Edits to an antibody Fv against a halobacterial output domain-containing protein

The surface covered by the binder comprised a helical face of the target together with neighbouring strands and loops. The target was a halobacterial output domain-containing protein from Natrialbaceae, or possibly one domain of it. All structures were computed, and each reported effect on binding came from calculation rather than experiment.

Target sequence: MTNTDPRSPAERMDSFAAEVDTLDGAAATSHDREVSVTVVEKESNLSVDLRSVFETATRYGMVAFDGDAASNKAELHFKPADVVFDGDYDV

Starting Fv: VH: QVQLVQSGAEVKKPGSSVKVSCKASGGSFNYQTISWVRQAPGQGLEYLGYIFPNVDKTNYNEKFKGRVTITADKSTSTAYMELSSLRSEDTAVYYCARAGSYSASGGGPFDVWGQGTMVTVSS VL: DVVMTQSPLSLPVTLGQPASISCRSSQSVDDSLGYTDLNWFQQRPGQSPRRLIYKISNRDSGVPDRFSGSGSGTDFTLKISRVEAEDVGVYYCMQALFKKFTFGQGTKLEIK

The predicted pose of the binder on its target:
């Protein structure tokens, strides 16, 4: 809480996406307000591959706010944890 | 302007090693993947491996596993590629190239290239 | 590993005429939900490679609109609608599926 990441939300999103792109079976794209991540099952099951993505998200202060999954693929949407975008307030 | 500037040409004997440097400027070095590609005279492009400097994560082309080592020095924004047990067929121009994440304006793999470093291996 | 095969390997073209370069992968580079990362590079004589096209059909900034990319599955094409003198060089396709980079052999474009 007291030790904040000095990088801007945009830099954190871009850096998160770049590191996710180094993970086997994952690809990421940085947008204005989010990073979209696709994960395809490459190991024993999808939950193992997803763990690496979520561990990376923690290091960049990113949180998932939406997702969709199929039997061997997931699409996840991440945003900076410390930023409120238009429409975030609704619930 | 973003640039990758490589070290100068080298002449090496068989069995020795070479270490080529790639200094990045104008960007966020830690969060950009730096890849290495070589090109033998008159031949095509051959991928060697990459490093993601922030956490020193590397990936190597299986063909070169055991002979290639890629490192990064974050304090100088410089990546290095070392190739050991050199042979005459390792004579090539060695390039570094970077990738950021895809965005509306581009990005992704190999979007910026260094000028190349000629490595000649001769007996 | 994925093998990328280009044809033709040598392409003499008359100035002002169209050119077409084919690239075929040994297996699909599509990850089943459309994440095909197929790229095209140009290397002019004596220069470093330069990316022209990413994700099949997206031109990089500063690439003339006479260059276009297309394809799906295992078959991909780079087209130049009207070849100019500055287009001389070697063209490479590259797949980047999950950062496992593989180049084609290259196609040398020359003016006839």
């Amino acid at each position: 809480m007291t030790n904040t990441d000095p990088r801007s939300p945009a830099e954190r999103m871009d850096s998160f996406a770049a590191e996710v792109d180094t993970l086997d079976g994952a690809a990421a794209t940085s947008h204005d307000r989010e990073v979209s991540v696709t994960v395809v099952e490459k190991e024993s099951n999808l939950s193992v591959d997803l763990r690496s993505v979520f561990e990376t998200a923690t290091r960049y202060g990113m949180v998932a706010f939406d997702g969709d999954a199929a039997s061997n693929k997931a699409e996840l949407h991440f945003k900076p944890a410390d930023v409120v975008f238009d429409g975030d307030y609704d619930v | 302007q973003v640039q990758l500037v490589q070290s100068g040409a080298e002449v090496k004997k068989p069995g020795s090693s070479v270490k080529v440097s790639c200094k990045a400027s104008g960007g966020s070095f830690n969060y950009q993947t730096i890849s290495w590609v070589r090109q033998a005279p008159g031949q095509g492009l051959e991928y060697l491996g990459y490093i993601f400097p922030n956490v020193d994560k590397t990936n190597y082309n299986e063909k070169f596993k055991g002979r290639v080592t890629i490192t990064a020095d974050k304090s100088t924004s410089t990546a290095y590629m070392e190739l050991s047990s050199l042979r005459s067929e390792d004579t090539a121009v060695y390039y570094c190239a970077r990738a950021g994440s895809y965005s509306a304006s581009g990005g992704g793999p190999f979007d910026v290239w260094g000028q190349g470093t000629m490595v000649t291996v001769s007996s | 590993d994925v093998v990328m095969t280009q044809s033709p390997l040598s392409l003499p073209v008359t100035l002002g005429q169209p050119a077409s370069i084919s690239c075929r992968s040994s297996q699909s580079v599509d990850d089943s939900l459309g994440y095909t990362d197929l790229n095209w590079f140009q290397q002019r004589p004596g220069q470093s490679p330069r990316r022209l096209i990413y994700k099949i059909s997206n031109r990089d900034s500063g690439v003339p609109d006479r260059f276009s990319g297309s394809g799906s599955g295992t078959d991909f094409t780079l087209k130049i609608s009207r070849v100019e003198a500055e287009d001389v060089g070697v063209y490479y396709c590259m797949q980047a599926l999950f950062k496992k980079f593989t180049f084609g052999q290259g196609t040398k474009l020359e003016i006839k």

Residues were numbered sequentially along each chain, not by an antibody scheme, with heavy and light denoting the binder's chains. Each trial was compared with the working design, the best obtained up to that point.

Trial 1. Valine was put in place of heavy Phe52 in CDR-H2, whose contacts were unknown because the starting Fv could not be placed reliably on the target. When this edit was modelled, the complex was destabilized, and the edit was dropped. The placement remained uncertain, so contacts offered no explanation.

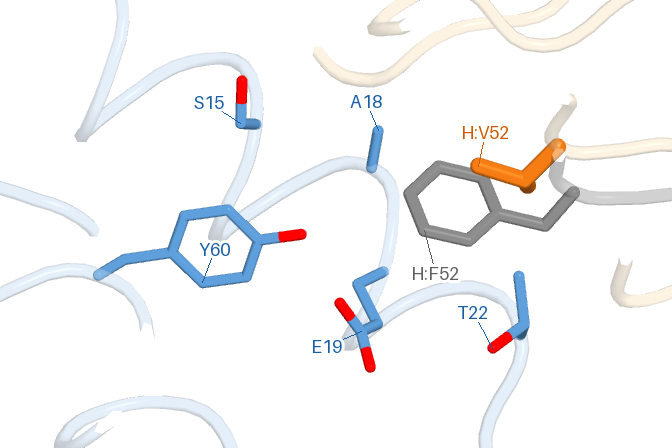
Valine (orange) in place of heavy Phe52 (gray), with target Ser15, Ala18, Glu19, Thr22 and Tyr60 (blue). Dashes in these pictures mark polar contacts in a single prediction; the text counts only contacts that most of the models share.

Trial 2. The edits were leucine in place of heavy Lys57 in CDR-H2 and asparagine in place of light Phe98 in CDR-L3; neither original residue had assignable contacts. With both installed, the Fv was predicted to be an inferior binder, and neither was kept. Its orientation was still unresolved, and the loss of a charge could not be separated from the loss of an aromatic ring.

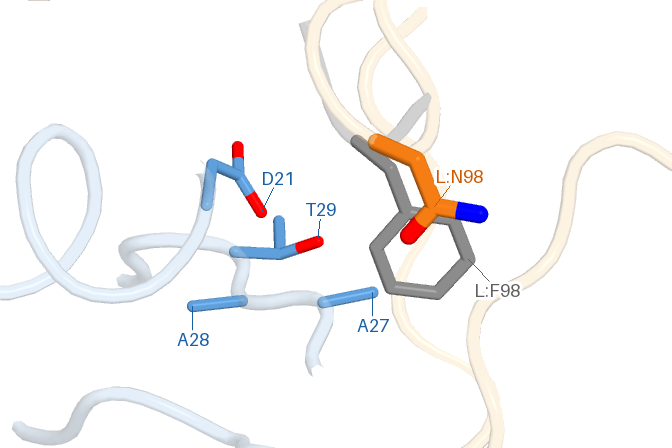
Asparagine in place of light Phe98, with the old binder superposed on the new pose and target Asp21, Ala27, Ala28 and Thr29 drawn.

Trial 3. CDR-H2 received valine in place of heavy Tyr50 and arginine in place of heavy Phe52, two aromatic residues with undetermined partners. Under these edits the computed interface became weaker, and the starting Fv remained the working design. No dependable binding geometry emerged to show which edit was responsible.

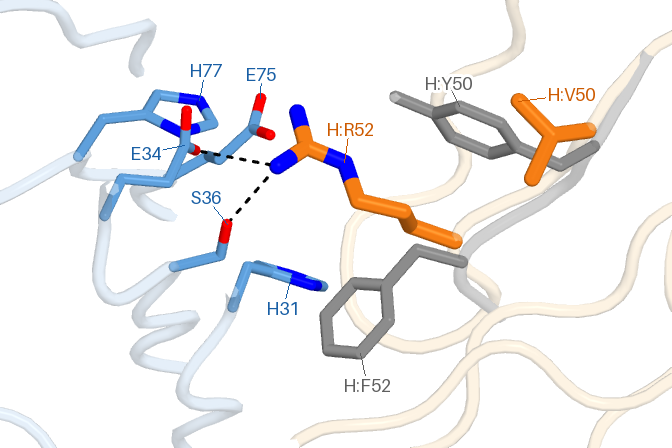
Valine and arginine in place of heavy Tyr50 and Phe52, with the old binder superposed on the new pose and target His31, Glu34, Ser36, Glu75 and His77 drawn.

Trial 4. Aspartate was put in place of light Gly34 in CDR-L1, whose contacts were likewise unknown. The variant's predicted grip on the target tightened, and the edit was carried forward. The Fv could now be placed, but the aspartate made no consistent contact with the target. Replacing a flexible glycine may have restrained the loop.

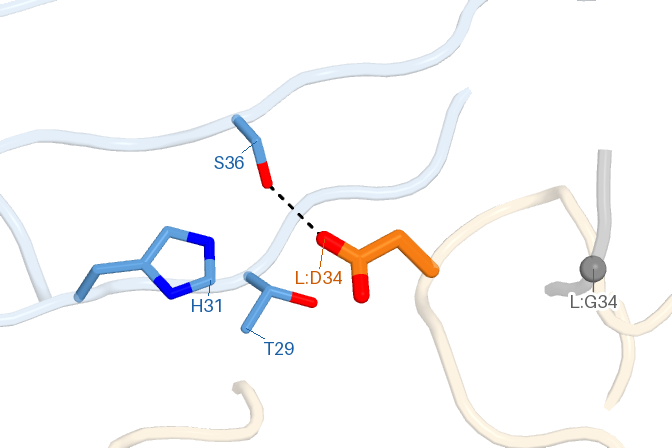
Aspartate in place of light Gly34, with the old binder superposed on the new pose and target Thr29, His31 and Ser36 drawn.

Trial 5. The edit considered was glutamine in place of heavy Gly107, a CDR-H3 residue with no regular partner on the target. Relative to the working design, predicted affinity was raised, and the edit was kept. The glutamine also lacked a partner at this stage, leaving the gain unexplained by contacts.

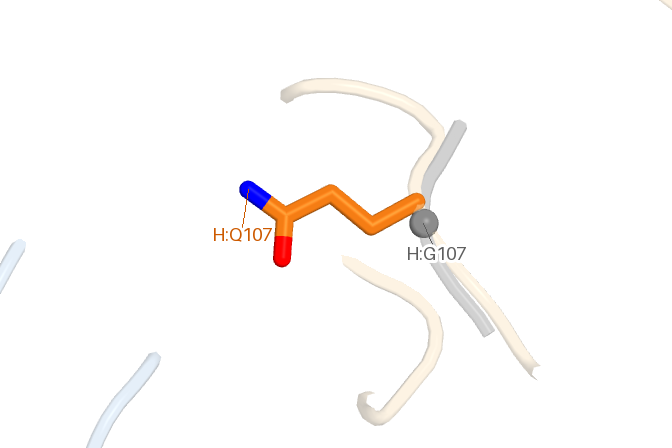
Glutamine in place of heavy Gly107, with no target residue near enough to draw.

Trial 6. Glycine was put in place of heavy Ser101 in CDR-H3, and glutamine in place of light Lys99 in CDR-L3. The serine had rested against target Ala17 and hydrogen-bonded to its backbone and to target Asp21, with which the lysine had formed a salt bridge. When the pair was modelled, the complex was strongly destabilized, and both edits were discarded. The Fv no longer had a well-defined position. Removing a hydrogen-bond donor and a countercharge from the same carboxylate probably cost an anchor, although neither edit was tested alone.

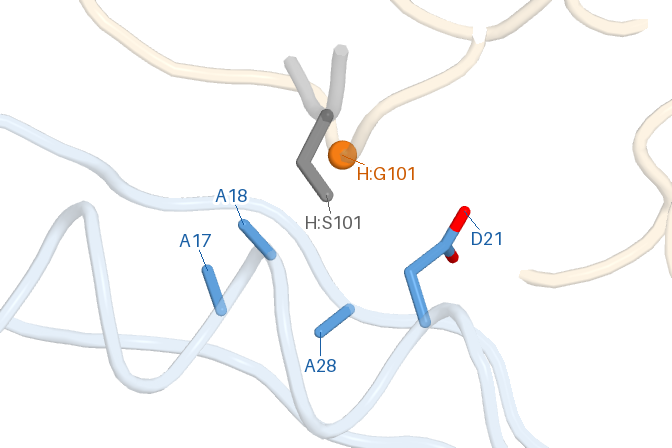
Glycine in place of heavy Ser101, with target Ala17, Ala18, Asp21 and Ala28.

Trial 7. Arginine was put in place of both heavy Lys57 in CDR-H2 and heavy Ala99 in CDR-H3. The lysine had lain against target Thr22 and hydrogen-bonded to it, whereas the alanine had made no persistent contact. With the arginines installed, the Fv was predicted to be a superior binder and became the working design. Heavy Arg57 still bonded to target Thr22, despite the nearby positive charge of target Arg59, while heavy Arg99 had no settled partner. Elsewhere, heavy Asn54 gained a hydrogen bond to target Glu19, and heavy Ser101 and the heavy Tyr102 backbone bonded to target Asp14, although some CDR-H3 packing was lost. The benefit may have come from this rearrangement and could not be assigned to either arginine.

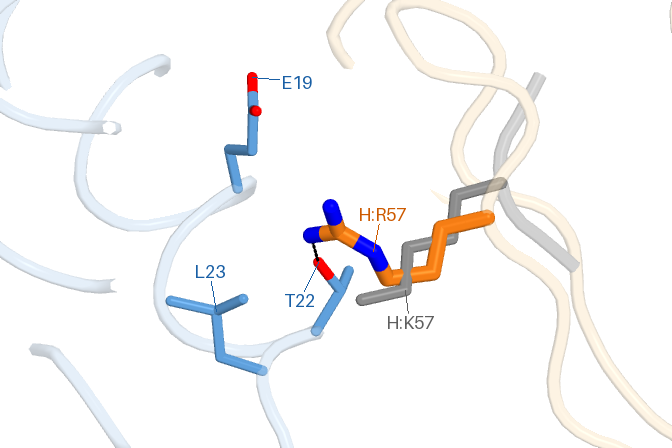
Arginine in place of heavy Lys57, with target Glu19, Thr22 and Leu23.

Trial 8. Aspartate was put in place of light Leu97 in CDR-L3, which had not consistently touched the target. Under this edit the computed interface became stronger, and the aspartate was retained. It made no lasting contact itself, but heavy Tyr102 gained a hydrogen bond to target Asp21, light Asp34 bonded to target Thr38, and light Tyr35 settled against target Val40. The effect was therefore probably indirect, through the seating of neighbouring loops.

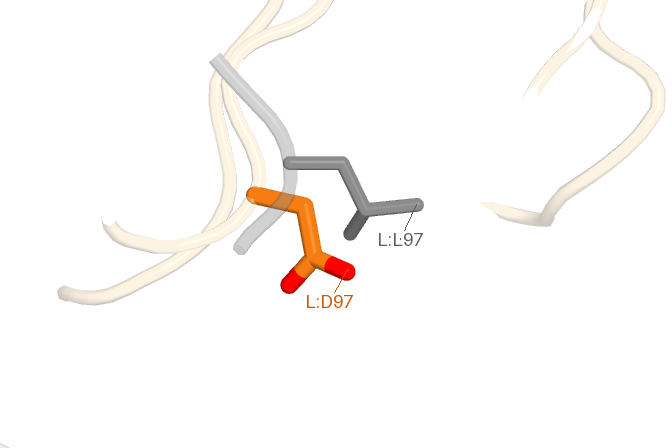
Aspartate in place of light Leu97, with no target residue near enough to draw.

Trial 9. The edits were asparagine in place of heavy Val55 in CDR-H2 and leucine in place of light Asp34 in CDR-L1. The valine had leaned on target Glu19; the aspartate had touched target Ala27 and hydrogen-bonded to target Thr38. The variant's predicted grip loosened, and it was set aside. The asparagine bonded to target Glu19, and the leucine spread over target Ala27, Ala28, Ser36 and Val37 without the bond to Thr38. Heavy Asn54 also lost its bonds to target Glu19 and Tyr60, and heavy Tyr50 left target Thr22. The added nonpolar contact apparently failed to offset these losses, though either edit could have been responsible.

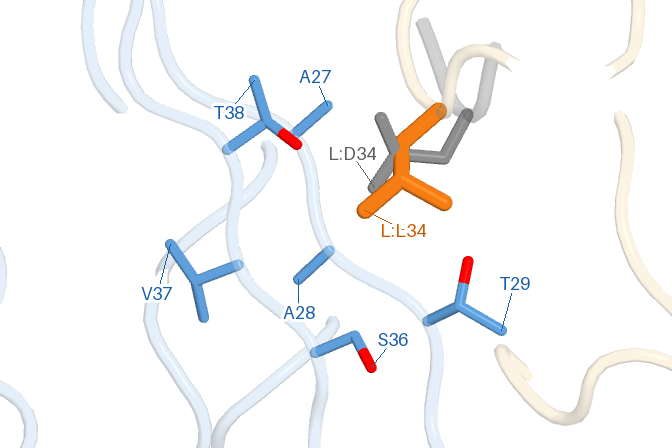
Leucine in place of light Asp34, with target Ala27, Ala28, Thr29, Ser36, Val37 and Thr38.

Trial 10. The edit considered was lysine in place of light Asp31, a CDR-L1 residue that had not engaged the target steadily. Relative to the working design, predicted affinity was neither appreciably raised nor lowered, and the edit was not adopted. The lysine was similarly unengaged, which may explain why the charge reversal was tolerated.

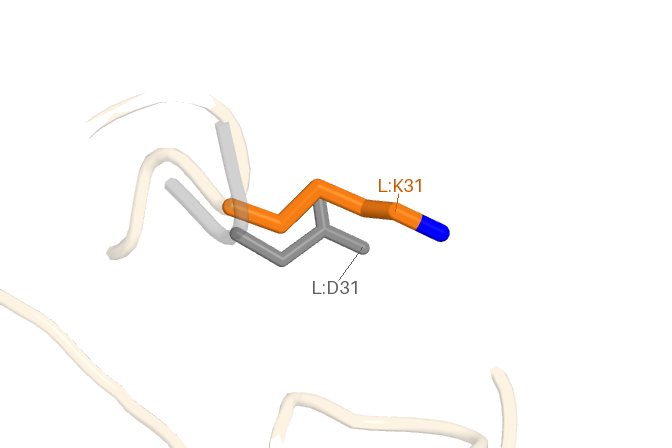
Lysine in place of light Asp31, with no target residue near enough to draw.

Trial 11. Lysine in place of light Asp31 was combined with arginine in place of light Ala96 in CDR-L3; neither original residue had a stable target contact. When these edits were modelled, the complex was stabilized, and both were carried forward. The lysine again found no partner, but the arginine formed a salt bridge with target Asp21. Heavy Arg57 also gained a salt bridge to target Glu19 and heavy Arg99 met target Ala18, while heavy Asn54 and Ser101 lost hydrogen bonds. Because the lysine alone had changed little, the arginine was the likelier cause, its long cationic side chain reaching a carboxylate that alanine could not.

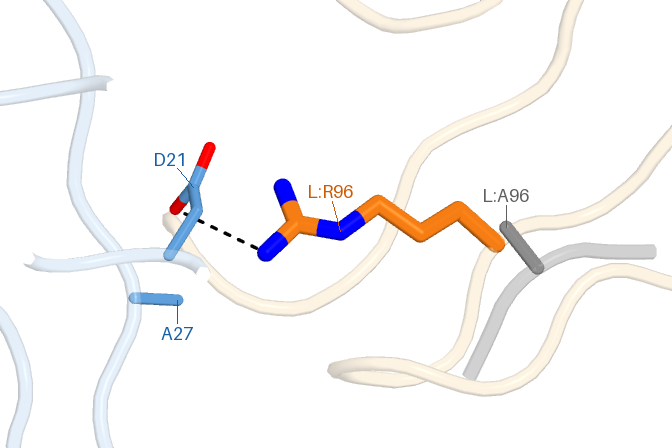
Arginine in place of light Ala96, with target Asp21 and Ala27.

Trial 12. Aspartate was put in place of heavy Ser28 in CDR-H1, which had no sustained contact with the target. With it installed, the Fv was predicted to be a roughly equivalent binder, and the working design stood. The aspartate only grazed target Arg7, probably too marginally for the opposite charges to help. Hydrogen bonds gained by heavy Asn54 and Gln107 may have been balanced by contacts lost at heavy Tyr102 and light Tyr35.

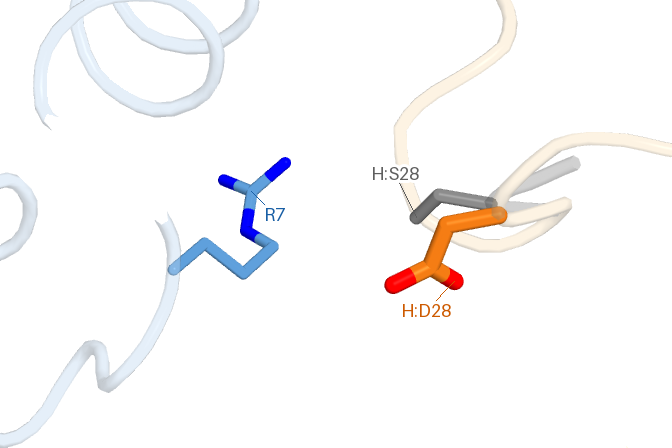
Aspartate in place of heavy Ser28, with target Arg7.

Trial 13. Isoleucine was put in place of heavy Val55, which had rested on target Glu19, and arginine in place of heavy Ser103 in CDR-H3, which had hydrogen-bonded to target Asp14 through both side chain and backbone. Under these edits the computed interface became weaker, and neither was kept. The isoleucine preserved the valine's contact, while the arginine left target Asp14 to bond with the target His31 backbone and form a salt bridge with target Asp32. Heavy Tyr102 gained packing, but heavy Arg57 lost its salt bridge to target Glu19, and heavy Arg99 and Ser101 lost packing against the helix. The bulkier side chains may have displaced the loops, though their separate effects were unresolved.

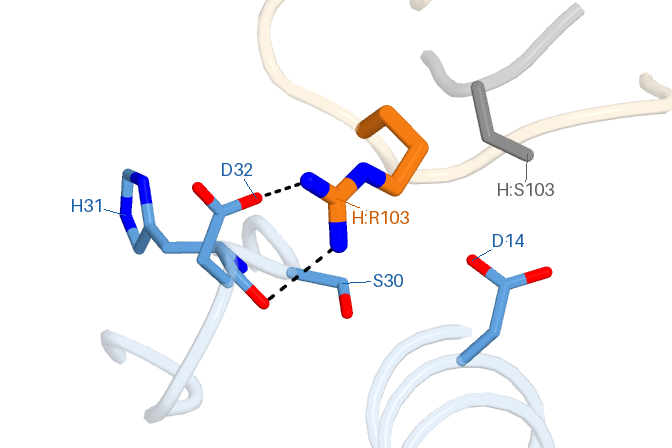
Arginine in place of heavy Ser103, with the old binder superposed on the new pose and target Asp14, Ser30, His31 and Asp32 drawn.

Trial 14. Valine was put in place of heavy Asn54 in CDR-H2, which had only brushed target Glu19, Arg59 and Tyr60. The variant's predicted grip loosened, and the asparagine stayed. The valine lightly touched target Glu19 and Tyr60, so local contacts explained little. Heavy Ser101 lost its packing against target Asp14, as did heavy Tyr102 against target Ser30 and His31, suggesting that the branched side chain disturbed CDR-H3 indirectly.

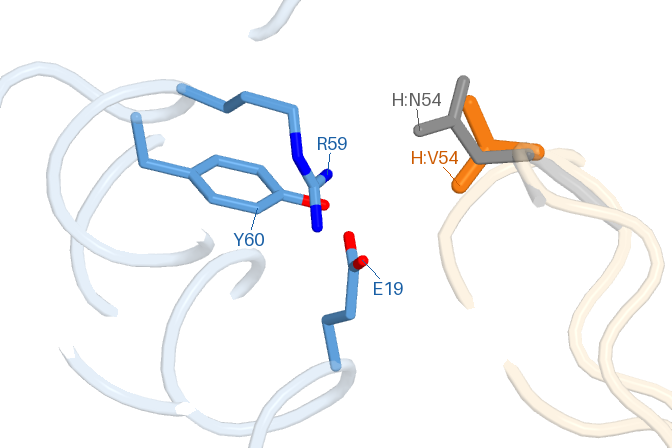
Valine in place of heavy Asn54, with target Glu19, Arg59 and Tyr60.

Trial 15. The edits considered were tyrosine in place of heavy Phe52 and proline in place of light Phe98. The heavy-chain ring had covered target Ala18, Glu19 and Thr22, and the light-chain ring target Gly25, Ala26, Val40 and Lys42. Relative to the working design, predicted affinity was greatly lowered, and both edits were rejected. The tyrosine hydrogen-bonded to target Tyr60 and the target Ser15 backbone but no longer covered Ala18, and the proline scarcely reached target Lys42. Heavy Val55 and light Asp34 also lost packing, despite some gains elsewhere. Vacating the patch under light Phe98 was a plausible cause, but a contribution from the tyrosine could not be excluded.

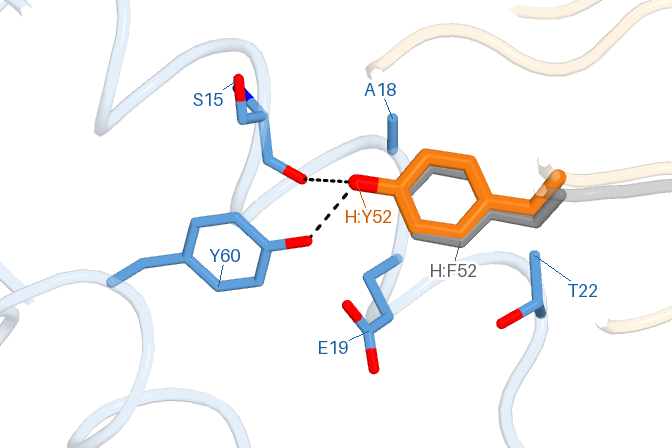
Tyrosine in place of heavy Phe52, with target Ser15, Ala18, Glu19, Thr22 and Tyr60.

The best design overall was that of trial 11, which had a confidently modelled interface and was predicted to bind far better than the starting Fv. It carried heavy Arg57, Arg99 and Gln107, and light Lys31, Asp34, Arg96 and Asp97.

Final Fv: VH: QVQLVQSGAEVKKPGSSVKVSCKASGGSFNYQTISWVRQAPGQGLEYLGYIFPNVDRTNYNEKFKGRVTITADKSTSTAYMELSSLRSEDTAVYYCARRGSYSASGQGPFDVWGQGTMVTVSS VL: DVVMTQSPLSLPVTLGQPASISCRSSQSVDKSLDYTDLNWFQQRPGQSPRRLIYKISNRDSGVPDRFSGSGSGTDFTLKISRVEAEDVGVYYCMQRDFKKFTFGQGTKLEIK

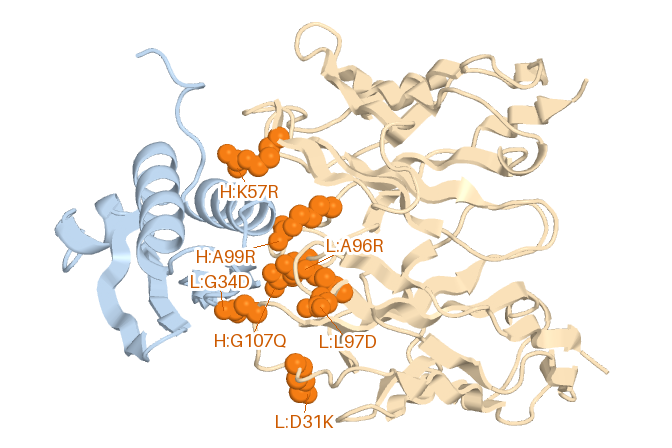
The final complex, with the target pale blue, the binder pale orange and side chains that differ from the start as orange spheres.

The predictions favored long cationic side chains facing the target's acidic helix and the loop after it. In the final model, heavy Arg57 paired with target Glu19, heavy Arg99 and light Arg96 with target Asp21, and light Lys99 with target Asp24. Small polar residues, heavy Ser101 and Ser103, suited target Asp14, while light Asp34 had come to hydrogen-bond with target Thr29, Ser36 and Thr38. Aromatic rings supplied much of the packing: heavy Tyr31, Tyr50 and Phe52 around the helical face, heavy Tyr102 along target Ser30 to Asp32, and light Tyr35 and Phe98 around target Val40. Glutamine at heavy 107 and aspartate at light 97 were also favored, although neither had a direct contact when introduced. The predictions argued against valine at heavy 52 or 54. On the less certain evidence of paired edits, they also argued against removing the ring of light Phe98, stripping target Asp21 of its partners, or exchanging the short hydrogen-bonding side chains at light 34 and heavy 103 for bulkier ones.